# Changes to an antibody Fv directed at a TOBE domain-containing protein

The target is a TOBE domain-containing protein from Solidesulfovibrio: MPASARNAFFGQVTHVRRGTLLTEVSLRAQGGLSLASVITTESFESLLLSEGAAVTALIKPPEVLVGRENGGLHTSARNNFKGRVTSLRSDGVAVEVMGKLDGGTPMCALITAKSLTSLEIKENDEVSFFFKAVNVILSAS

The starting Fv, numbered sequentially along each chain, is: VH: EVQLQQSGAELARPGASVKLSCKASGYTFTNQIMQWVKQRPGQGLEWIGAILLGDGRTRYIQNFKGKATLTADKSSSTAYMQLSSLASEDSAVYYCARGPSPRFPWTMGYWGQGTSVTVSS VL: DIVMTQSPASLSMAIGEKVTIRCITSTDDDVLVNWYQQKPGEPPKLLISELSGRAPGVPSRFSSSGYGTDFVFTIENMLSEDVADYYCLQEFEGSLTFGGGTKLEIK

A model of the two together, with the target as the first chain:
């Protein structure tokens, strides 16, 4: 089952850590969310970004992990947001987990049906949506 | 009402240079990005590059590096594109375009009327 | 060097029919796609931005969707005023590329 929506975060750049090959961009997005993205330095320069600039961060639903009360578990995922499941759509193999993050931002993850069952995820459950900074791409707004 | 007013048609000889202008009026803002698009007669659209009006940083697609030079006058919200070493393939209509707001500075929501450049021997 | 392949190059449709135009990106990365209309002698006009939606004044019969690398633009119930050239534009981290265009005509 294909995901029906993109995860997009509209925000402003708050900090830039430029390396030789890669650049880490921190942004403040709608709902008070703080995100991190790691992109190539060439891409960063092509976007004409600087601190305060408008930017959109994108993350594909299959790259979003969903967890239960494991919020204390430290992972390499720099982006971790609490949310509440608003709907579940299944084709029997995969499940689209739709949620709303704290602050109201919609979020979508695509996971296997077995994962949904193992995690015992139901509508209205509180979950964590998390994803790695290297999987976040930045786009011109 | 936002308007992008482009300079008039250009007729040039091969090897010459021309400088096109695009002035934004109406609503303007600090992080304006002006983009340029080429369209040869009967052909599709081709993105050239962009300039951030506030500080002059530029981005070009590879095919236009060395051909197009983008500059800007921040105080008048005017962007310029100089085309150098003109050849017959540079004969086209050139459009400027700008984002509608600070939130969407890259979205080409406003377009100029186009400037025709004709290169003839 | 990201390529956006647009099809068909031309399309003849009767009034009231559904128009479908497709664009396929050469990258497996997540790209944004916007759609433009251009009538003869006029500059292009933004119809749909993936991020901000339908541009002001654009009727709801115009819509778009995407699946991975495959993007679709639809006009429900074609009208004579929809005769124009249509272009997709992909954006991926500061790289912008137009599709080749689709000339839409009345059958």
């Amino acid at each position: 089952m294909p995901a029906s929506a993109r995860n997009a975060f509209f925000g402003q750049v708050t900090h830039v850590r430029r390396g030789t090959l890669l650049t880490e961009v921190s942004l403040r997005a709608q709902g008070g969310l703080s995100l991190a993205s790691v992109i190539t330095t060439e891409s960063f320069e092509s976007l004409l970004l600087s601190e305060g600039a408008a930017v959109t961060a994108l993350i594909k639903p299959p790259e979003v992990l969903v967890g239960r009360e494991n919020g204390g578990l430290h992972t390499s995922a720099r982006n971790n947001f609490k949310g509440r499941v608003t709907s579940l759509r299944s084709d029997g193999v995969a499940v689209e987990v739709m949620g709303k993050l704290d602050g109201g931002t919609p979020m979508c993850a695509l996971i296997t049906a077995k994962s949904l069952t193992s995690l015992e995820i139901k509508e209205n459950d509180e979950v964590s949506f998390f994803f790695k900074a290297v999987n976040v791409i930045l786009s011109a707004s | 009402e936002v308007q992008l007013q482009q300079s008039g048609a250009e007729l040039a000889r091969p090897g010459a240079s021309v400088k096109l202008s695009c002035k934004a009026s109406g609503y303007t803002f600090t992080n304006q990005i002006m983009q340029w698009v080429k369209q040869r007669p009967g052909q599709g659209l081709e993105w050239i590059g962009a300039i951030l009006l506030g500080d002059g940083r530029t981005r070009y697609i590879q095919n236009f590096k060395g051909k197009a030079t983008l500059t800007a006058d921040k105080s008048s919200s005017t962007a310029y594109m100089q085309l150098s070493s003109l050849a017959s393939e540079d004969s086209a209509v050139y459009y400027c375009a700008r984002g509608p707001s600070p939130r969407f500075p890259w979205t080409m929501g406003y377009w100029g009327q186009g400037t025709s450049v004709t290169v003839s021997s | 060097d990201i390529v956006m392949t647009q099809s068909p190059a031309s399309l003849s449709m009767a009034i009231g029919e559904k128009v479908t135009i497709r664009c396929i990106t050469s990258t497996d990365d997540d790209v944004l796609v916007n759609w433009y209309q251009q009538k003869p002698g006029e500059p292009p006009k933004l119809l749909i931005s993936e991020l901000s939606g339908r541009a002001p004044g654009v009727p709801s019969r115009f819509s778009s969707s995407g699946y991975g690398t495959d993007f679709v633009f639809t006009i429900e119930n074609m009208l004579s005023e929809d005769v124009a050239d249509y272009y997709c534009l992909q954006e991926f981290e500061g790289s912008l590329t137009f599709g080749g265009g689709t000339k839409l005509e009345i059958k």

All structures and binding effects described here are computed, not measured.

## VH R57W, R103Q and W106N with VL D30E

VH Arg57 hydrogen-bonds to the target backbone at Leu48 and Leu49, and VH Arg103 rests on target Phe10. VH Trp106 lies against target Leu47, Leu48 and Ala140, while VL Asp30 forms a salt bridge with target Arg6. Given these changes, the mutant is expected to fall far short of the starting design, which remains the working design. It cannot be placed reliably on the target, and no single change can be blamed.

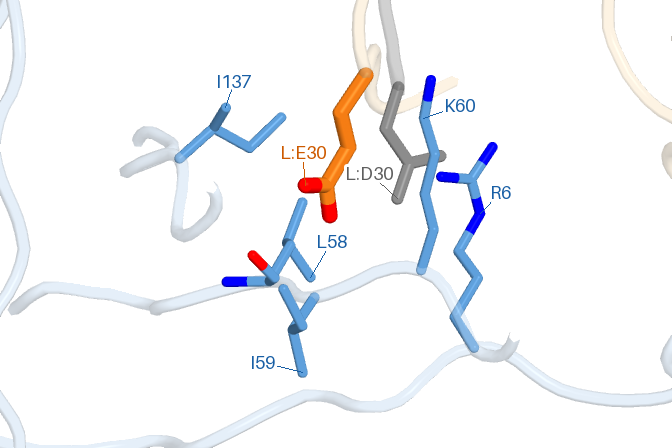
VL D30E is laid onto the starting pose near target Arg6 and Lys60, with the old side chain gray, the new one orange and target residues blue. These views use one predicted model apiece and draw its polar contacts as dashes; the description keeps to bonds found in a majority of the models.

## VH N31I and R59S with VL V31D and E50Y

VH Asn31 grazes target Ala54, and VH Arg59 hydrogen-bonds to target Ser46. The VL Val31 backbone and VL Glu50 both engage target Arg6. The predicted verdict is unchanged binding, and the changes are dropped. VH Ser59 bonds to the Ser46 backbone and VL Tyr50 to Arg6, perhaps replacing the old interactions, while VH Ile31 and VL Asp31 make little contact.

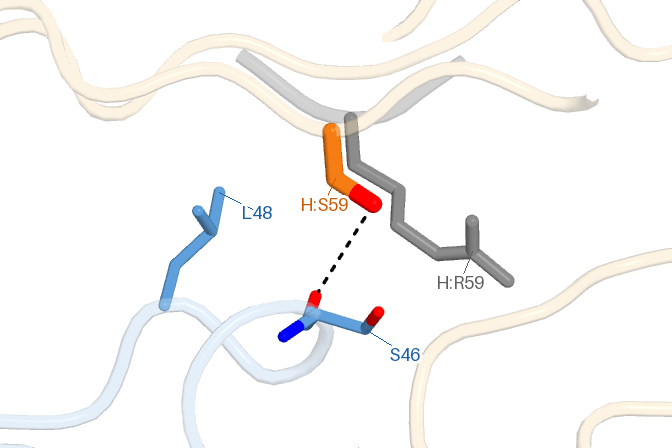
VH R59S is shown with target Ser46 and Leu48.

## VL D30N

Besides pairing with target Arg6, VL Asp30 in CDR-L1 touches target Lys60. If it becomes asparagine, the working design is expected to be matched, so aspartate stays. The pose shifts and VL Asn30 meets target Ile137. The salt bridge appears dispensable, although new contacts elsewhere may mask its loss.

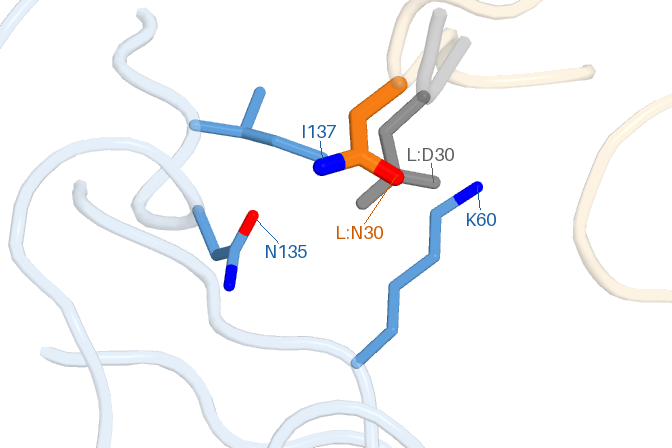
VL D30N is shown near target Lys60, Asn135 and Ile137, with the old binder laid onto the new pose.

## VH P102L and P105L with VL D30N and L32E

In CDR-H3, VH Pro102 skims target Ala54, and VH Pro105 sits against target Ala54 and Ser141. VL Asp30 pairs with target Arg6, and VL Leu32 contacts target Leu58 and Ser139. Predicted binding goes down sharply, and the set is discarded. No dependable pose emerges. Since VL D30N is tolerated alone, plausible causes are the loss of loop-stiffening prolines or a charge placed against Leu58.

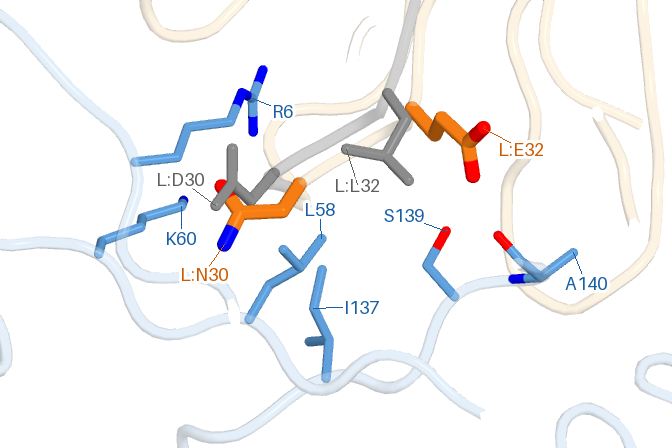
VL D30N and L32E are laid onto the working design's pose near target Arg6, Leu58, Lys60 and Ser139.

## VH W106R

VH Trp106 in CDR-H3 covers target Leu47, Leu48 and Ala140, and its backbone bonds to that of target Ser141. The change is predicted to bring a large gain, and the mutant becomes the working design. VH Arg106 hydrogen-bonds to the backbone of target Ser46 and Leu47, and its main chain now pairs with Ala140. Arginine probably suits the carbonyls exposed at this helix end, which a single indole NH serves less well. VH Arg59 also gains a salt bridge with target Glu42.

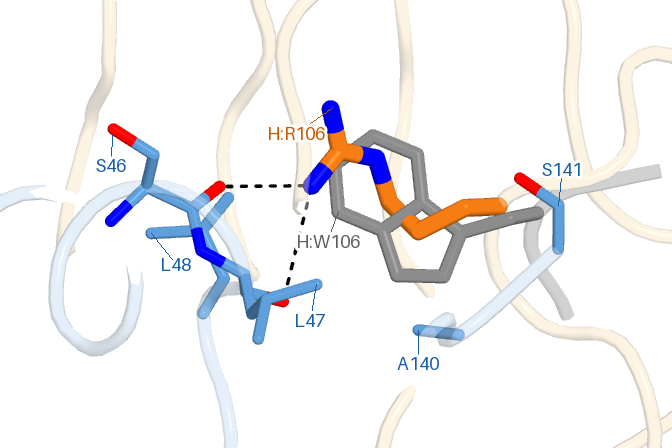
VH W106R is shown with target Ser46, Leu47, Leu48, Ala140 and Ser141.

## VH R57V

VH Arg57 in CDR-H2 now lies along target Leu48 and hydrogen-bonds to target Ser50 and the Leu49 backbone. Given valine here, the mutant is expected to fall short of the working design, so arginine is retained. VH Val57 keeps only the Leu48 contact, suggesting that this target loop rewards a long hydrogen-bond donor.

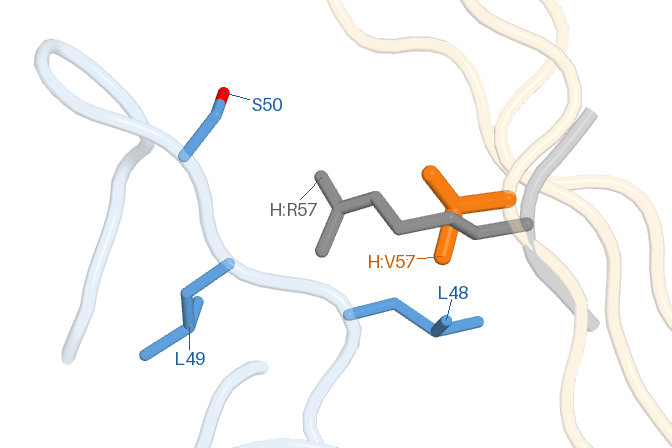
VH R57V is shown with target Leu48, Leu49 and Ser50.

## VL E93Q

VL Glu93 in CDR-L3 contacts target Ile39 and Ile137, with hydrogen bonds to target Ser43 and the Leu138 backbone. The computed verdict is improved binding, and this mutant becomes the working design. VL Gln93 preserves these interactions and adds packing against target Leu47 and Leu138. A neutral amide is probably easier to bury among these hydrophobic residues than a carboxylate.

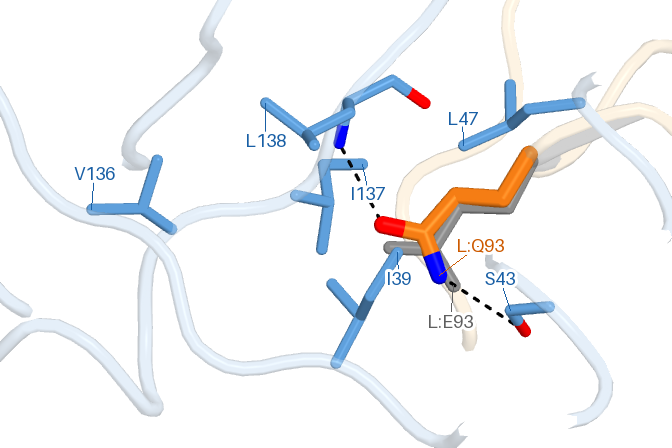
VL E93Q is shown with target Ile39, Ser43, Leu47, Ile137 and Leu138.

## VH N31Y

VH Asn31 in CDR-H1 only brushes target Ser50 and Ala53. With tyrosine in its place, the working design is predicted to be matched and is left as it is. VH Tyr31 lies across target Ser50, Gly52 and Ala53 and bonds to the Glu51 backbone. These added contacts do not explain the flat result.

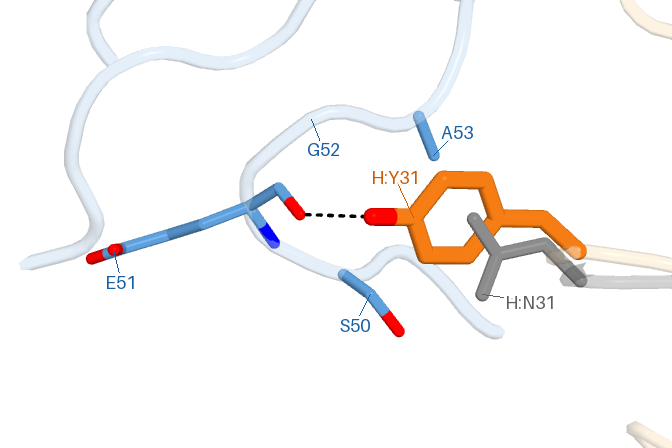
VH N31Y is shown with target Ser50, Glu51, Gly52 and Ala53.

## VH P102A

VH Pro102 makes only marginal contact with target Ala54. Modelled binding stays put, and proline is kept. VH Ala102 is equally peripheral, so the proline ring seems inessential here.

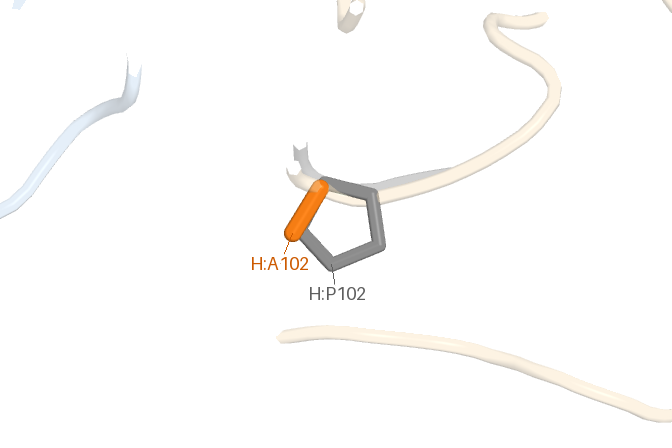
VH P102A is shown with no target residue close enough to be drawn.

## VH F104Y

VH Phe104 in CDR-H3 rests against target Ser141. The change is predicted to be neutral and is not adopted. VH Tyr104 keeps that contact, and its hydroxyl apparently finds no partner on the target.

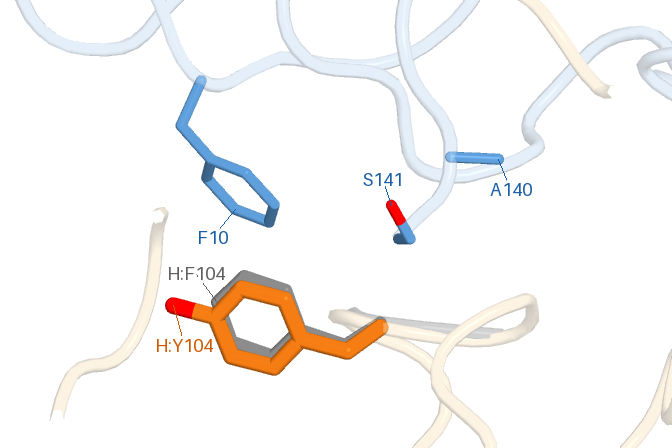
VH F104Y is shown with target Phe10, Ala140 and Ser141.

## VH R103T with VL L32I, E91I and Q93E

VH Arg103 touches target Phe10, and VL Leu32 touches target Arg6 and Leu58. VL Glu91 hydrogen-bonds to target Ser139, while VL Gln93 sits among target Ile39, Leu47 and Ile137. Given these changes, the mutant is expected to equal the working design, which stands. VH Thr103 makes little contact, VL Ile32 moves to target Thr56, and VL Ile91 meets target Ala140. VL Glu93 loses the hydrophobic contacts but retains its bond to target Ser43. Because glutamate was the weaker residue there earlier, the other changes may compensate.

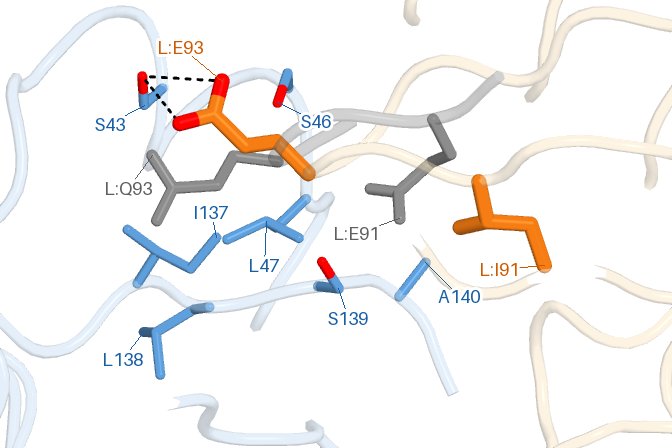
VL Q93E and E91I are shown with target Ser43, Leu47, Ile137, Ser139 and Ala140.

## VH T58F

VH Thr58 in CDR-H2 scarcely reaches target Leu48. The predicted verdict is unchanged binding, so threonine remains. VH Phe58 makes no fuller contact, suggesting that this position is poorly placed to use extra bulk.

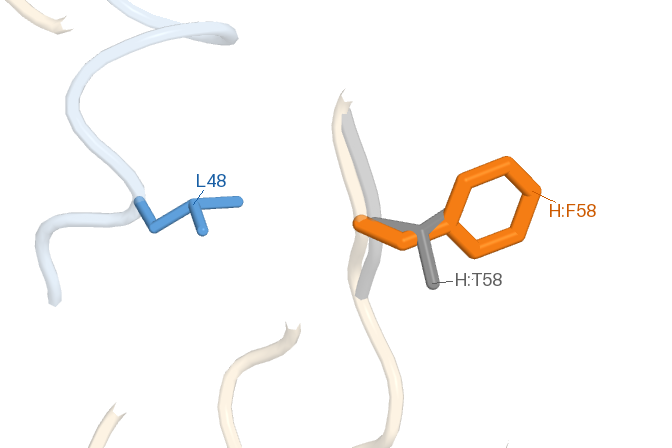
VH T58F is shown with target Leu48.

## VH N31Y and P102A with VL D30Y and E50D

VH Asn31 and Pro102 lie at the margin, near target Ala53 and Ala54 respectively. VL Asp30 and Glu50 both form salt bridges with target Arg6, and Asp30 also touches target Lys60 and Ile137. If these changes go ahead, the working design is expected to be outperformed, and the mutant replaces it.

VL Tyr30 packs against target Arg6, Leu58, Lys60 and Ile137, while VL Asp50 maintains a salt bridge with Arg6. The VH changes make the same contacts as they did singly, when each was neutral. The gain therefore plausibly involves the VL pair, with a ring covering nonpolar surface while an acid satisfies Arg6, although neither change is tested alone.

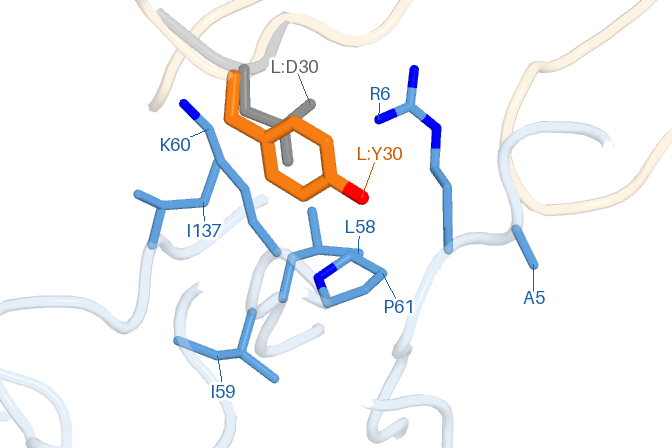
VL D30Y is shown with target Arg6, Leu58, Lys60 and Ile137.

## VH L52I

VH Leu52 in CDR-H2 lightly touches target Leu48 and Ser50. Predicted binding holds steady, and leucine is kept. VH Ile52 settles against Leu48 as VH Arg57 loses that contact, so one interaction may simply replace another.

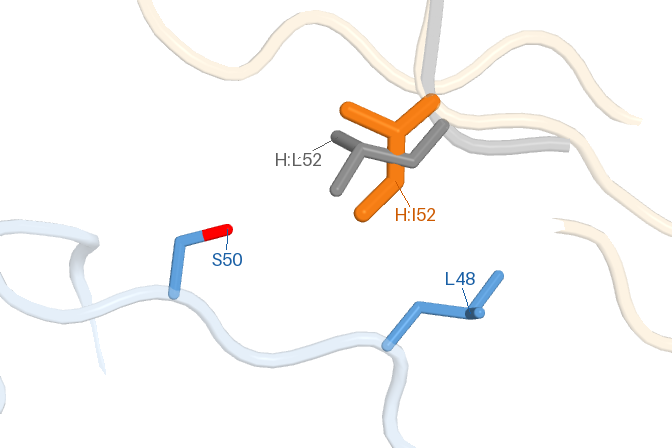
VH L52I is shown with target Leu48 and Ser50.

## What the predictions favor

The best design carries VH N31Y, P102A and W106R with VL D30Y, E50D and E93Q. Its modelled interface is confident, and it is predicted to bind far better than the starting Fv.

Its sequence is: VH: EVQLQQSGAELARPGASVKLSCKASGYTFTYQIMQWVKQRPGQGLEWIGAILLGDGRTRYIQNFKGKATLTADKSSSTAYMQLSSLASEDSAVYYCARGPSARFPRTMGYWGQGTSVTVSS VL: DIVMTQSPASLSMAIGEKVTIRCITSTDDYVLVNWYQQKPGEPPKLLISDLSGRAPGVPSRFSSSGYGTDFVFTIENMLSEDVADYYCLQEFQGSLTFGGGTKLEIK

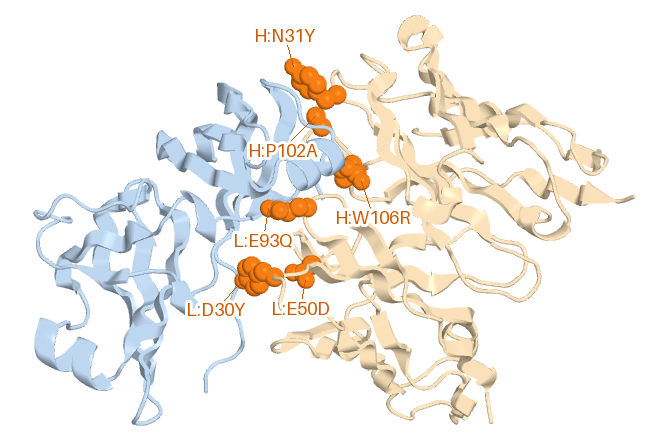
The final complex is shown with the target pale blue, the binder pale orange and the side chains that differ from the start as orange spheres.

The predictions favor long hydrogen-bond donors facing target Ser46 to Ser50, especially arginine at VH 106 and VH 57. At VL 93 they favor a neutral amide that bonds to target Ser43 while fitting among target Ile39, Leu47 and Ile137. Around target Arg6, Leu58 and Lys60, they support tyrosine at VL 30 with an acid at VL 50, though only as part of a combined change.

Extra bulk at VH 31 or VH 58 and a hydroxyl at VH 104 bring no predicted benefit alone. A short hydrophobic residue at VH 57 is disfavored, as is an isolated return to glutamate at VL 93. Combinations that include VH W106N or that pair VH P105L with VL L32E also warrant caution, although their individual effects remain unresolved.